The target was a bacterial restriction endonuclease type IV Mrr domain-containing protein, or possibly one domain of it.

Target sequence: MPWFDIIELLNRDPAVAHQIHARKWEEIIAGAYERAGFDEVTLTPRSGDLGRDVIAVKRGLGIVRVIDQVKAYGPGHLVTADDVRALLGVLQGDKASKGFLTTTSDFAPKLCDDILLKPFMPAQLELINGKALLARLRELAKKA

Starting minibinder sequence: SAARFEREARRQLRALHRENAKGMSEEELLRRFDRIIRELIAIGLPDGVSASEILSFLLKEFGEELSLEEIAIIYRVLRDQ

Backbone model:
């Protein structure tokens, strides 16, 4: 798993997270869904996918369809409420079970308390900042 | 950071990607990157370029072109220096 070595690199030098190209973060996150046991994981083409960077499907009694949108922003470049609202539109149009907005940076203050966004969280929408992303990747790398 | 350093890095990586399009094993990629990184270190030493600066340069200039496997190999080679 090539991203296991990248997690080790990030543990030693967290600033490297902002030097890794956005497409590589999309690939890492897709690999994380595969490691987490999703049955079908699609890394969408770089162009024209309307903010559906990673699509993950888990099958059981029904079908769980997850969309993860990736914002590989630099330090201090915060994800805004407009970014989150755009993702909500995508989730509704796609009929996704749940969405994640995942960033290497952080979210604008009070996004999680936004009266128009909070009703969707955490059941339909989760916001994953850079610290939470790294923590989840570390845990997944340990589960051999 | 010197012009020669950048030209040599671009030349070596483009040649590697042409060869890898024909198929290379992970072992062959590791050996080739080890040689490339050693050459880049040698070129950069007179200008004070460190191994960490080589990593930053490669990620900045070639980050989209490099695969995750290639990035992992570059890290492993530099870690073992």
């Amino acid at each position: 798993m090539p991203w296991f070595d990248i997690i080790e690199l990030l543990n030693r030098d967290p600033a490297v997270a902002h030097q890794i190209h956005a497409r590589k973060w999309e690939e890492i996150i897709a690999g994380a869904y595969e490691r987490a046991g999703f049955d079908e994981v699609t890394l969408t083409p770089r162009s024209g996918d309307l903010g559906r960077d990673v699509i993950a499907v888990k099958r059981g009694l029904g079908i769980v369809r997850v969309i993860d949108q990736v914002k590989a922003y630099g330090p201090g470049h915060l994800v805004t409420a407009d970014d989150v609202r755009a993702l909500l539109g995508v989730l509704q149009g796609d009929k996704a079970s749940k969405g994640f907005l995942t960033t290497t940076s952080d979210f604008a203050p009070k996004l999680c308390d936004d009266i128009l966004l909070k009703p969707f969280m955490p059941a339909q929408l989760e916001l994953i900042n850079g610290k939470a992303l790294l923590a989840r990747l570390r845990e997944l790398a340990k589960k051999a | 950071s010197a012009a020669r350093f950048e030209r040599e890095a671009r030349r070596q990586l483009r040649a590697l990607h042409r060869e890898n399009a024909k198929g290379m094993s992970e072992e062959e990629l590791l050996r080739r990157f080890d040689r490339i990184i050693r050459e880049l270190i040698a070129i950069g030493l007179p200008d004070g370029v460190s191994a960490s600066e080589i990593l930053s340069f490669l990620l900045k200039e070639f980050g989209e072109e490099l695969s995750l496997e290639e990035i992992a190999i570059i890290y492993r080679v530099l870690r073992d220096q």

Nothing was measured experimentally; all structures and binding effects are computational predictions.

## Candidate 1

Editing the binder from L to F at position 59, S to A at 67 and A to K at 72 was computed to be strongly unfavorable. In the starting design, L59 lay against target Q19, S67 grazed target K24, and A72 met target P2 and D5. The larger side chains may have crowded the interface, but no reliable complex was predicted. The starting sequence remained the working design.

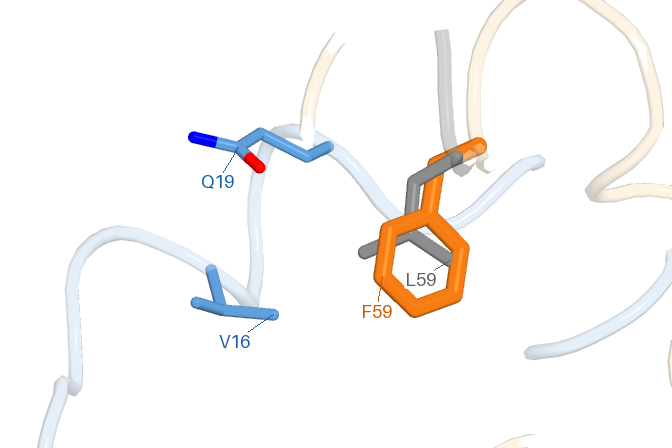
L to F at position 59, overlaid on the earlier design's pose near target V16 and Q19, with the old side chain gray, the new one orange and target residues blue. The close-ups each come from a single predicted structure, whose polar contacts are dashed; only those that persist from model to model count as bonds in the text.

## Candidate 2

The combination of S to T at position 56, I to L at 71 and R to F at 79 was also computed to be highly unfavorable. S56 had hydrogen-bonded to target Q19, I71 had contacted target I6 and K24, and R79 had formed a salt bridge with target E8. Phenylalanine could not supply that charge, although the uncertain binding geometry left the cause open. None of the edits was kept.

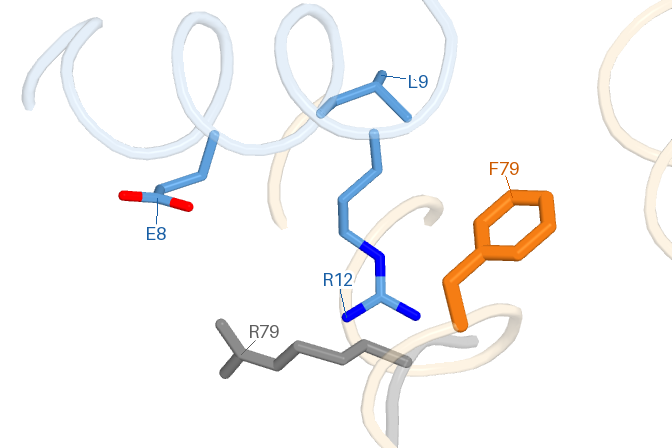
R to F at position 79, with target E8, L9 and R12.

## Candidate 3

With L to V at position 68, E to S at 69 and A to F at 72, the computed effect was very unfavorable. In the binder's fourth helix, L68 had reached target P2, K24, E27 and I28, while E69 only brushed P2. Shortening L68 while enlarging nearby A72 may have spoiled the fit, but the candidate could not be placed reliably on the target and was dropped.

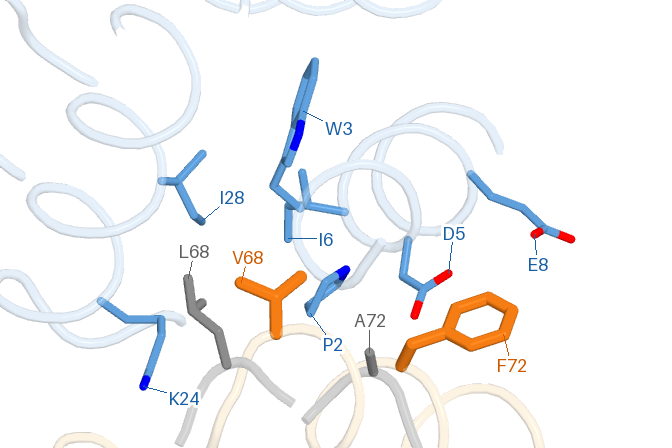
L to V at position 68 and A to F at 72, with target P2, D5, I6, K24 and I28 among the residues drawn.

## Candidate 4

Together, S to R at position 52, E to Y at 64 and E to H at 69 were computed to be favorable. In the third helix, where S52 had lacked a lasting contact, R52 formed a salt bridge with target D13. H69 settled against target P2. Y64 preserved the contact with target H21 and the backbone hydrogen bond to target K24, but gave up the salt bridge to target R46. Elsewhere, binder L68 lost contact with P2, and I71 with K24.

The new charge pair and closer fit at P2 may have outweighed these losses, though no edit was isolated. All three entered the working design.

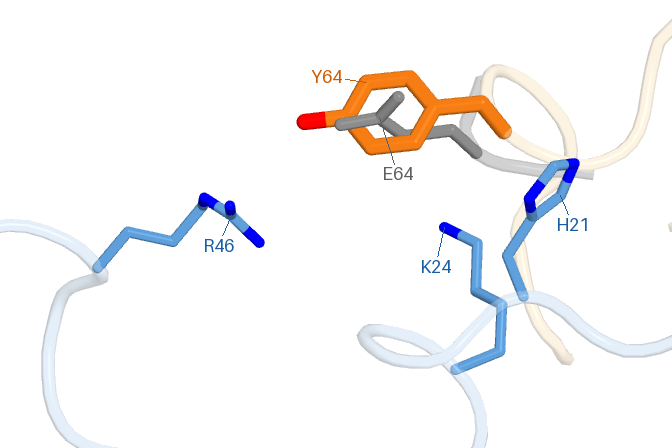
E to Y at position 64, with target H21, K24 and R46.

## Candidate 5

A strongly unfavorable result was computed for S to T at position 56, L to W at 66 and I to E at 71. Loop residue L66 had made a backbone hydrogen bond to target K24, and I71 had rested on target I6. A bulky ring in the loop or a charge beside that hydrophobic residue could have been costly, but no dependable structure showed which. The working design was unchanged.

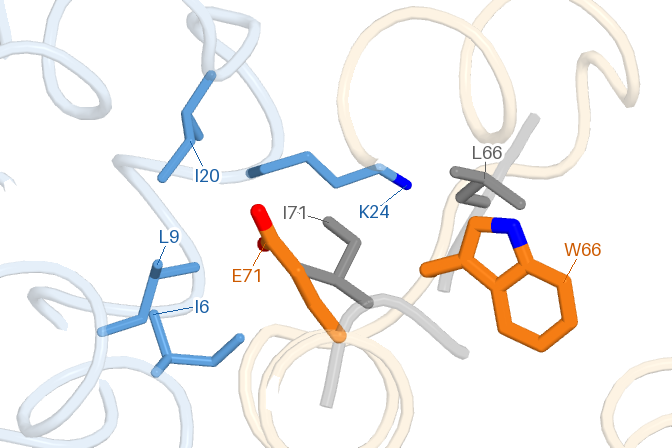
I to E at position 71 and L to W at 66, overlaid on the earlier pose with target I6, L9, I20 and K24.

## Candidate 6

On its own, L to V at position 66 was computed to be highly unfavorable. The backbone hydrogen bond to target K24 gave way to a marginal contact. Binder L55 also lost target L9, while L68 gained target I6. Valine branches close to the backbone and may have shifted the loop in this particular sequence. Leucine was retained.

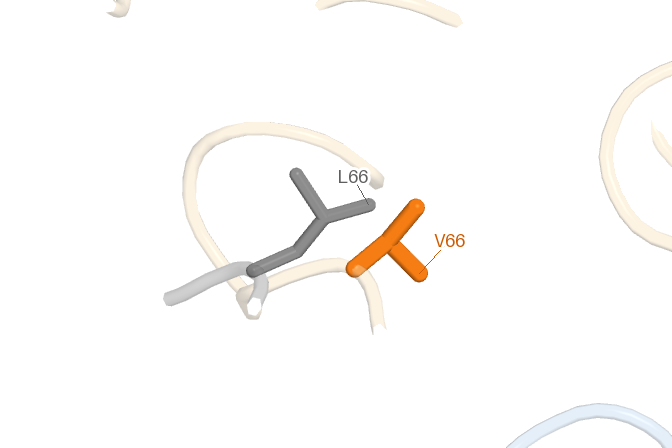
L to V at position 66, with no target residue close enough to be drawn.

## Candidate 7

The edit Y to M at position 75 was computed to be very unfavorable. From the fourth helix, Y75 had contacted target D5, E8, L9 and R12, hydrogen-bonding to E8 and R12. Methionine reached only target L9 and L10. Binder L55 moved from L9 to target V16, I71 regained target K24, and A72 lost target P2 and D5. The flexible, nonpolar chain apparently could not replace tyrosine's ring and hydroxyl, so Y75 stayed.

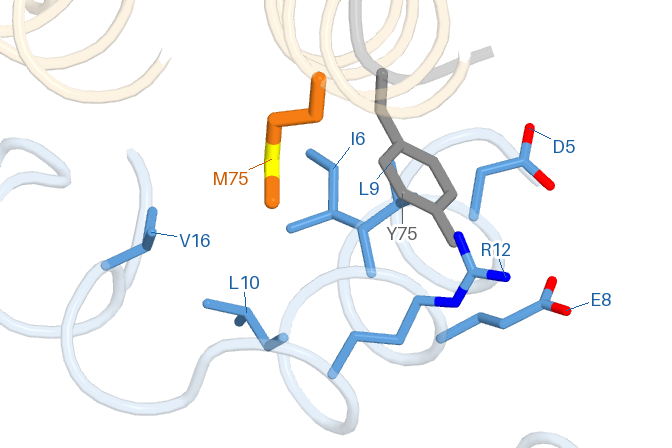
Y to M at position 75, with target D5, E8, L9, L10 and R12 among the residues drawn.

## Candidate 8

For A to S at position 72, the computed effect was favorable. Both side chains lay against target P2 and D5, so the contacts did not explain the gain. Serine adds a hydroxyl with little bulk, which may have suited the neighboring aspartate. S72 joined the working design.

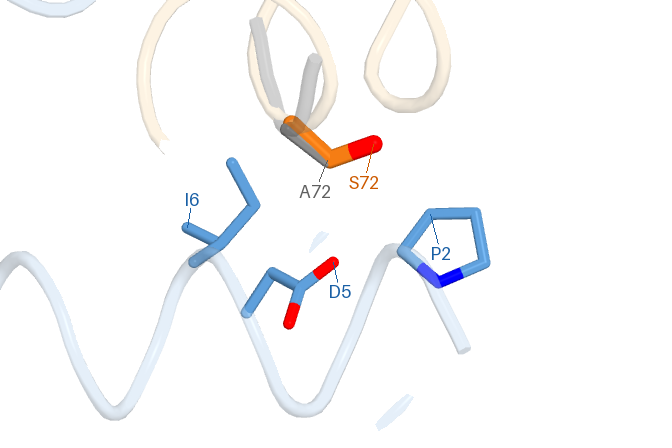
A to S at position 72, with target P2, D5 and I6.

## Candidate 9

Combining N to A at position 20, L to V at 66 and S to A at 72 was computed to be strongly unfavorable. N20, in the first helix, had made no persistent target contact. The other edits repeated the loop valine and removed the hydroxyl beside target D5. No trustworthy complex emerged to separate their effects, and the candidate was set aside.

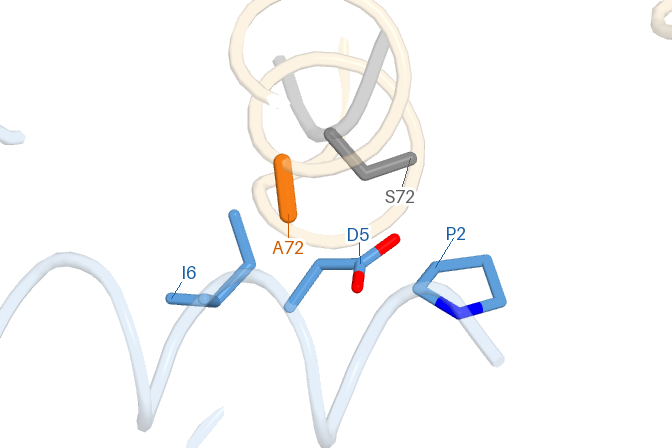
S to A at position 72, overlaid on the earlier pose with target P2, D5 and I6.

## Candidate 10

Alone, L to V at position 68 was computed to be highly unfavorable. Leucine had contacted target K24, E27 and I28; valine kept K24 and E27 but exchanged I28 for target I6. The longer leucine probably filled this site better, and it may also have helped because it favors helices more than valine does. L68 was kept.

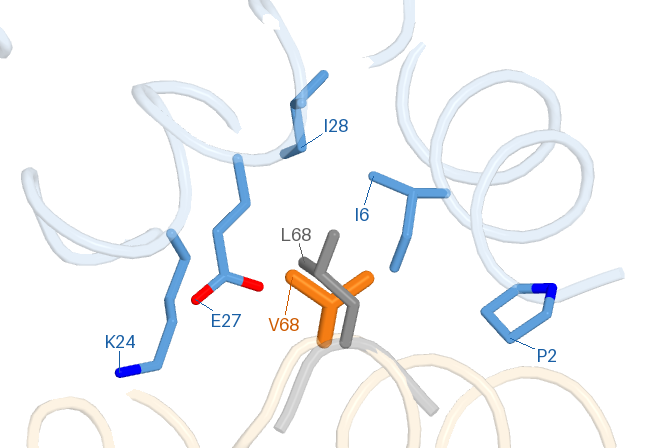
L to V at position 68, with target P2, I6, K24, E27 and I28.

## Candidate 11

A very unfavorable effect was computed for R to A at position 76. Arginine had lain against target D5 and formed a salt bridge with it. Alanine made no lasting contact, and neighboring binder Y75 lost D5 too. The charge pair thus appeared to steady this part of the fourth helix on the target, and R76 remained.

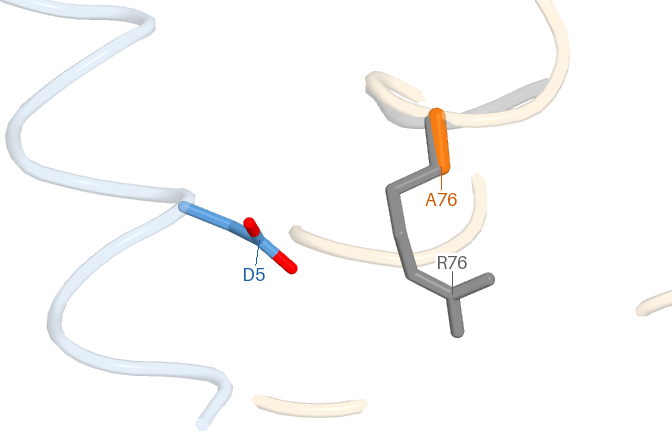
R to A at position 76, with target D5.

## Candidate 12

The edits L to F at position 59, L to M at 66 and L to F at 68 were computed to be strongly unfavorable as a group. The leucines had engaged target Q19, K24, E27 and I28. The replacements were also hydrophobic, suggesting that shape mattered, but the binder's placement was too uncertain to locate a clash. All three leucines were retained.

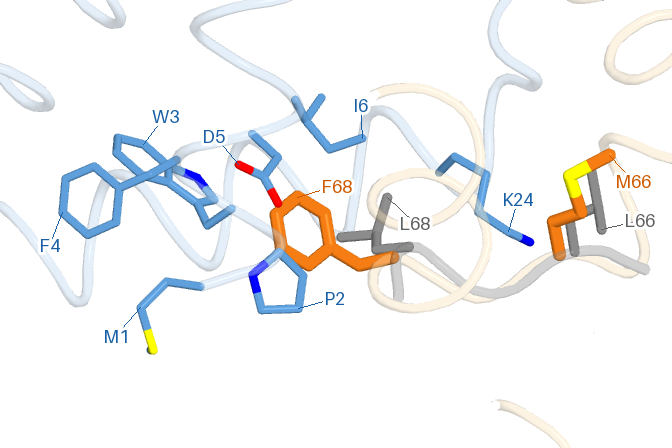
L to F at position 68 and L to M at 66, overlaid on the earlier pose with target P2, W3, I6 and K24 among the residues drawn.

## Candidate 13

When the only edit was Y to F at position 75, the result was computed to be highly unfavorable. Without the hydroxyl, the hydrogen bonds to target E8 and R12 disappeared, and the ring held target L9 but no longer D5 or E8. As with methionine, hydrophobic contact alone seemed insufficient here. The working design kept tyrosine.

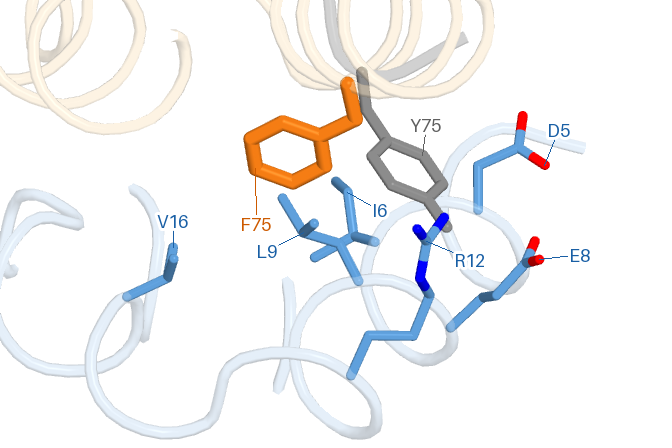
Y to F at position 75, with target D5, I6, E8, L9, R12 and V16.

## Candidate 14

The edit R to V at position 76 was computed to be strongly unfavorable and was not adopted. No reliable complex was obtained. Like alanine, valine lacks the reach and positive charge to pair with target D5, which plausibly accounted for both outcomes.

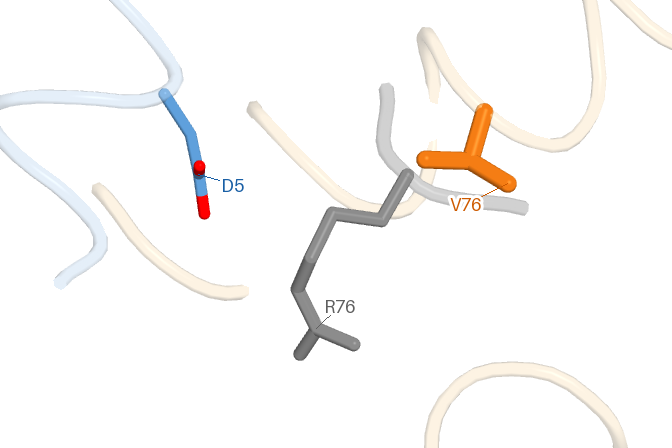
R to V at position 76, with target D5.

## Candidate 15

Taken together, G to D at position 63, Y to I at 75 and R to G at 76 were computed to be very unfavorable. G63 had only skimmed target H21 and K24. The other edits removed the groups that bonded to target D5, E8 and R12, and glycine may also have loosened the helix. With the binding geometry unresolved, the cost could not be apportioned. The working design stood.

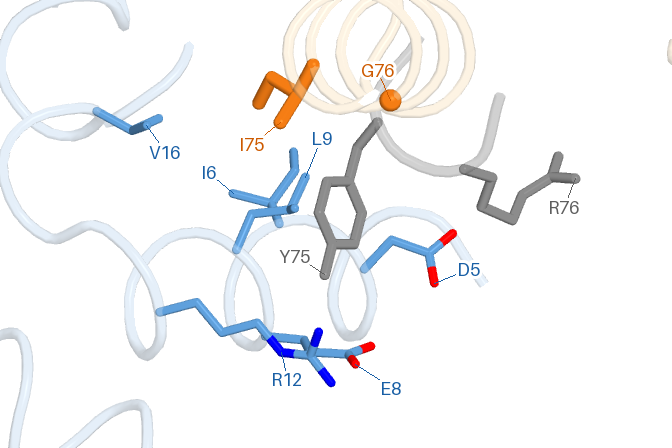
Y to I at position 75 and R to G at 76, with target D5, I6, E8, L9, R12 and V16.

## Candidate 16

The set of N to A at position 20, Y to E at 64 and L to V at 66 was computed to be favorable. A20 made no lasting target contact. The restored E64 kept its contact with target H21 and its backbone hydrogen bond to target K24, and added a salt bridge to target R23. This time V66 preserved the loop's hydrogen bond to K24. Binder L68 gained target I6, while S56 lost its hydrogen bond to target Q19.

The earlier candidates with V66 had carried Y64 and A72, so E64, S72 or both may have helped accommodate valine. No single edit could be credited, and all three were carried forward.

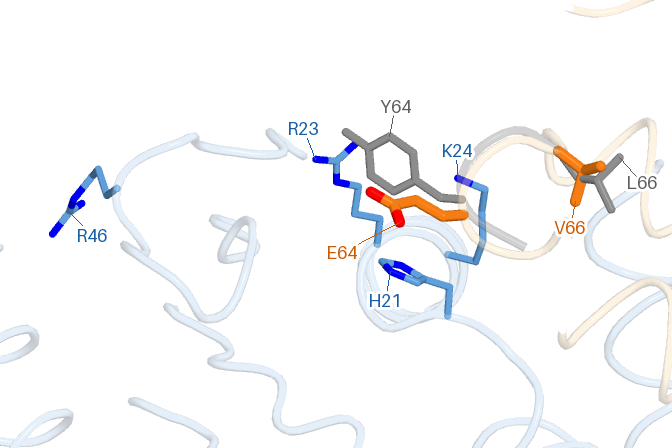
Y to E at position 64 and L to V at 66, with target H21, R23, K24 and R46.

## The resulting design

Candidate 16 was the best overall, computed to be far more favorable than the start and with a confidently predicted interface. It differed from the start at A20, R52, V66, H69 and S72, and its serine now hydrogen-bonded to target D5.

Final sequence: SAARFEREARRQLRALHREAAKGMSEEELLRRFDRIIRELIAIGLPDGVSAREILSFLLKEFGEEVSLHEISIIYRVLRDQ

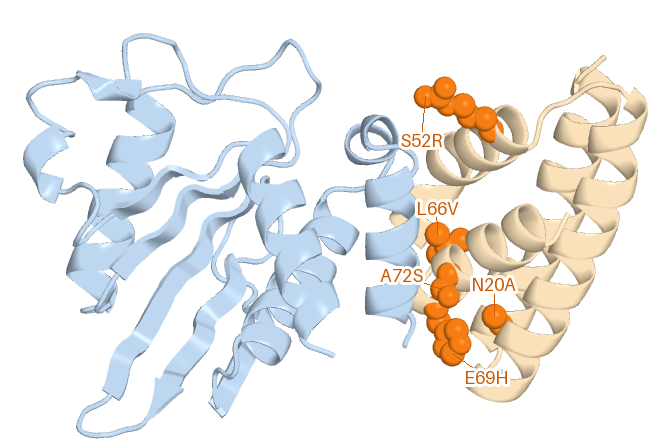
The final complex, with the target pale blue, the binder pale orange and side chains that differ from the start as orange spheres.

The predictions favored a fourth helix matched closely to the target's N-terminal helix. The clearest preferences came from single edits: tyrosine at 75, with its ring on target L9 and hydrogen bonds to target E8 and R12; arginine at 76, paired with target D5; leucine at 68, reaching target I28; and a small, polar serine at 72 beside D5.

With less direct evidence, they favored charge pairs from binder R52, E64 and R79 to target D13, R23 and E8, respectively. Aliphatic L55, L59 and I71 covered target L9, Q19 and I6, and H69 met target P2. The backbone at 64 and 66 held target K24, although the preferred side chain at 66 depended on the surrounding sequence.

The predictions weighed against removing the hydroxyl at 75, neutralizing 76 or shortening 68. Bulkier residues at 59, 66, 68 and 72, and a charge at 71, were also disfavored, though only in combination with other edits.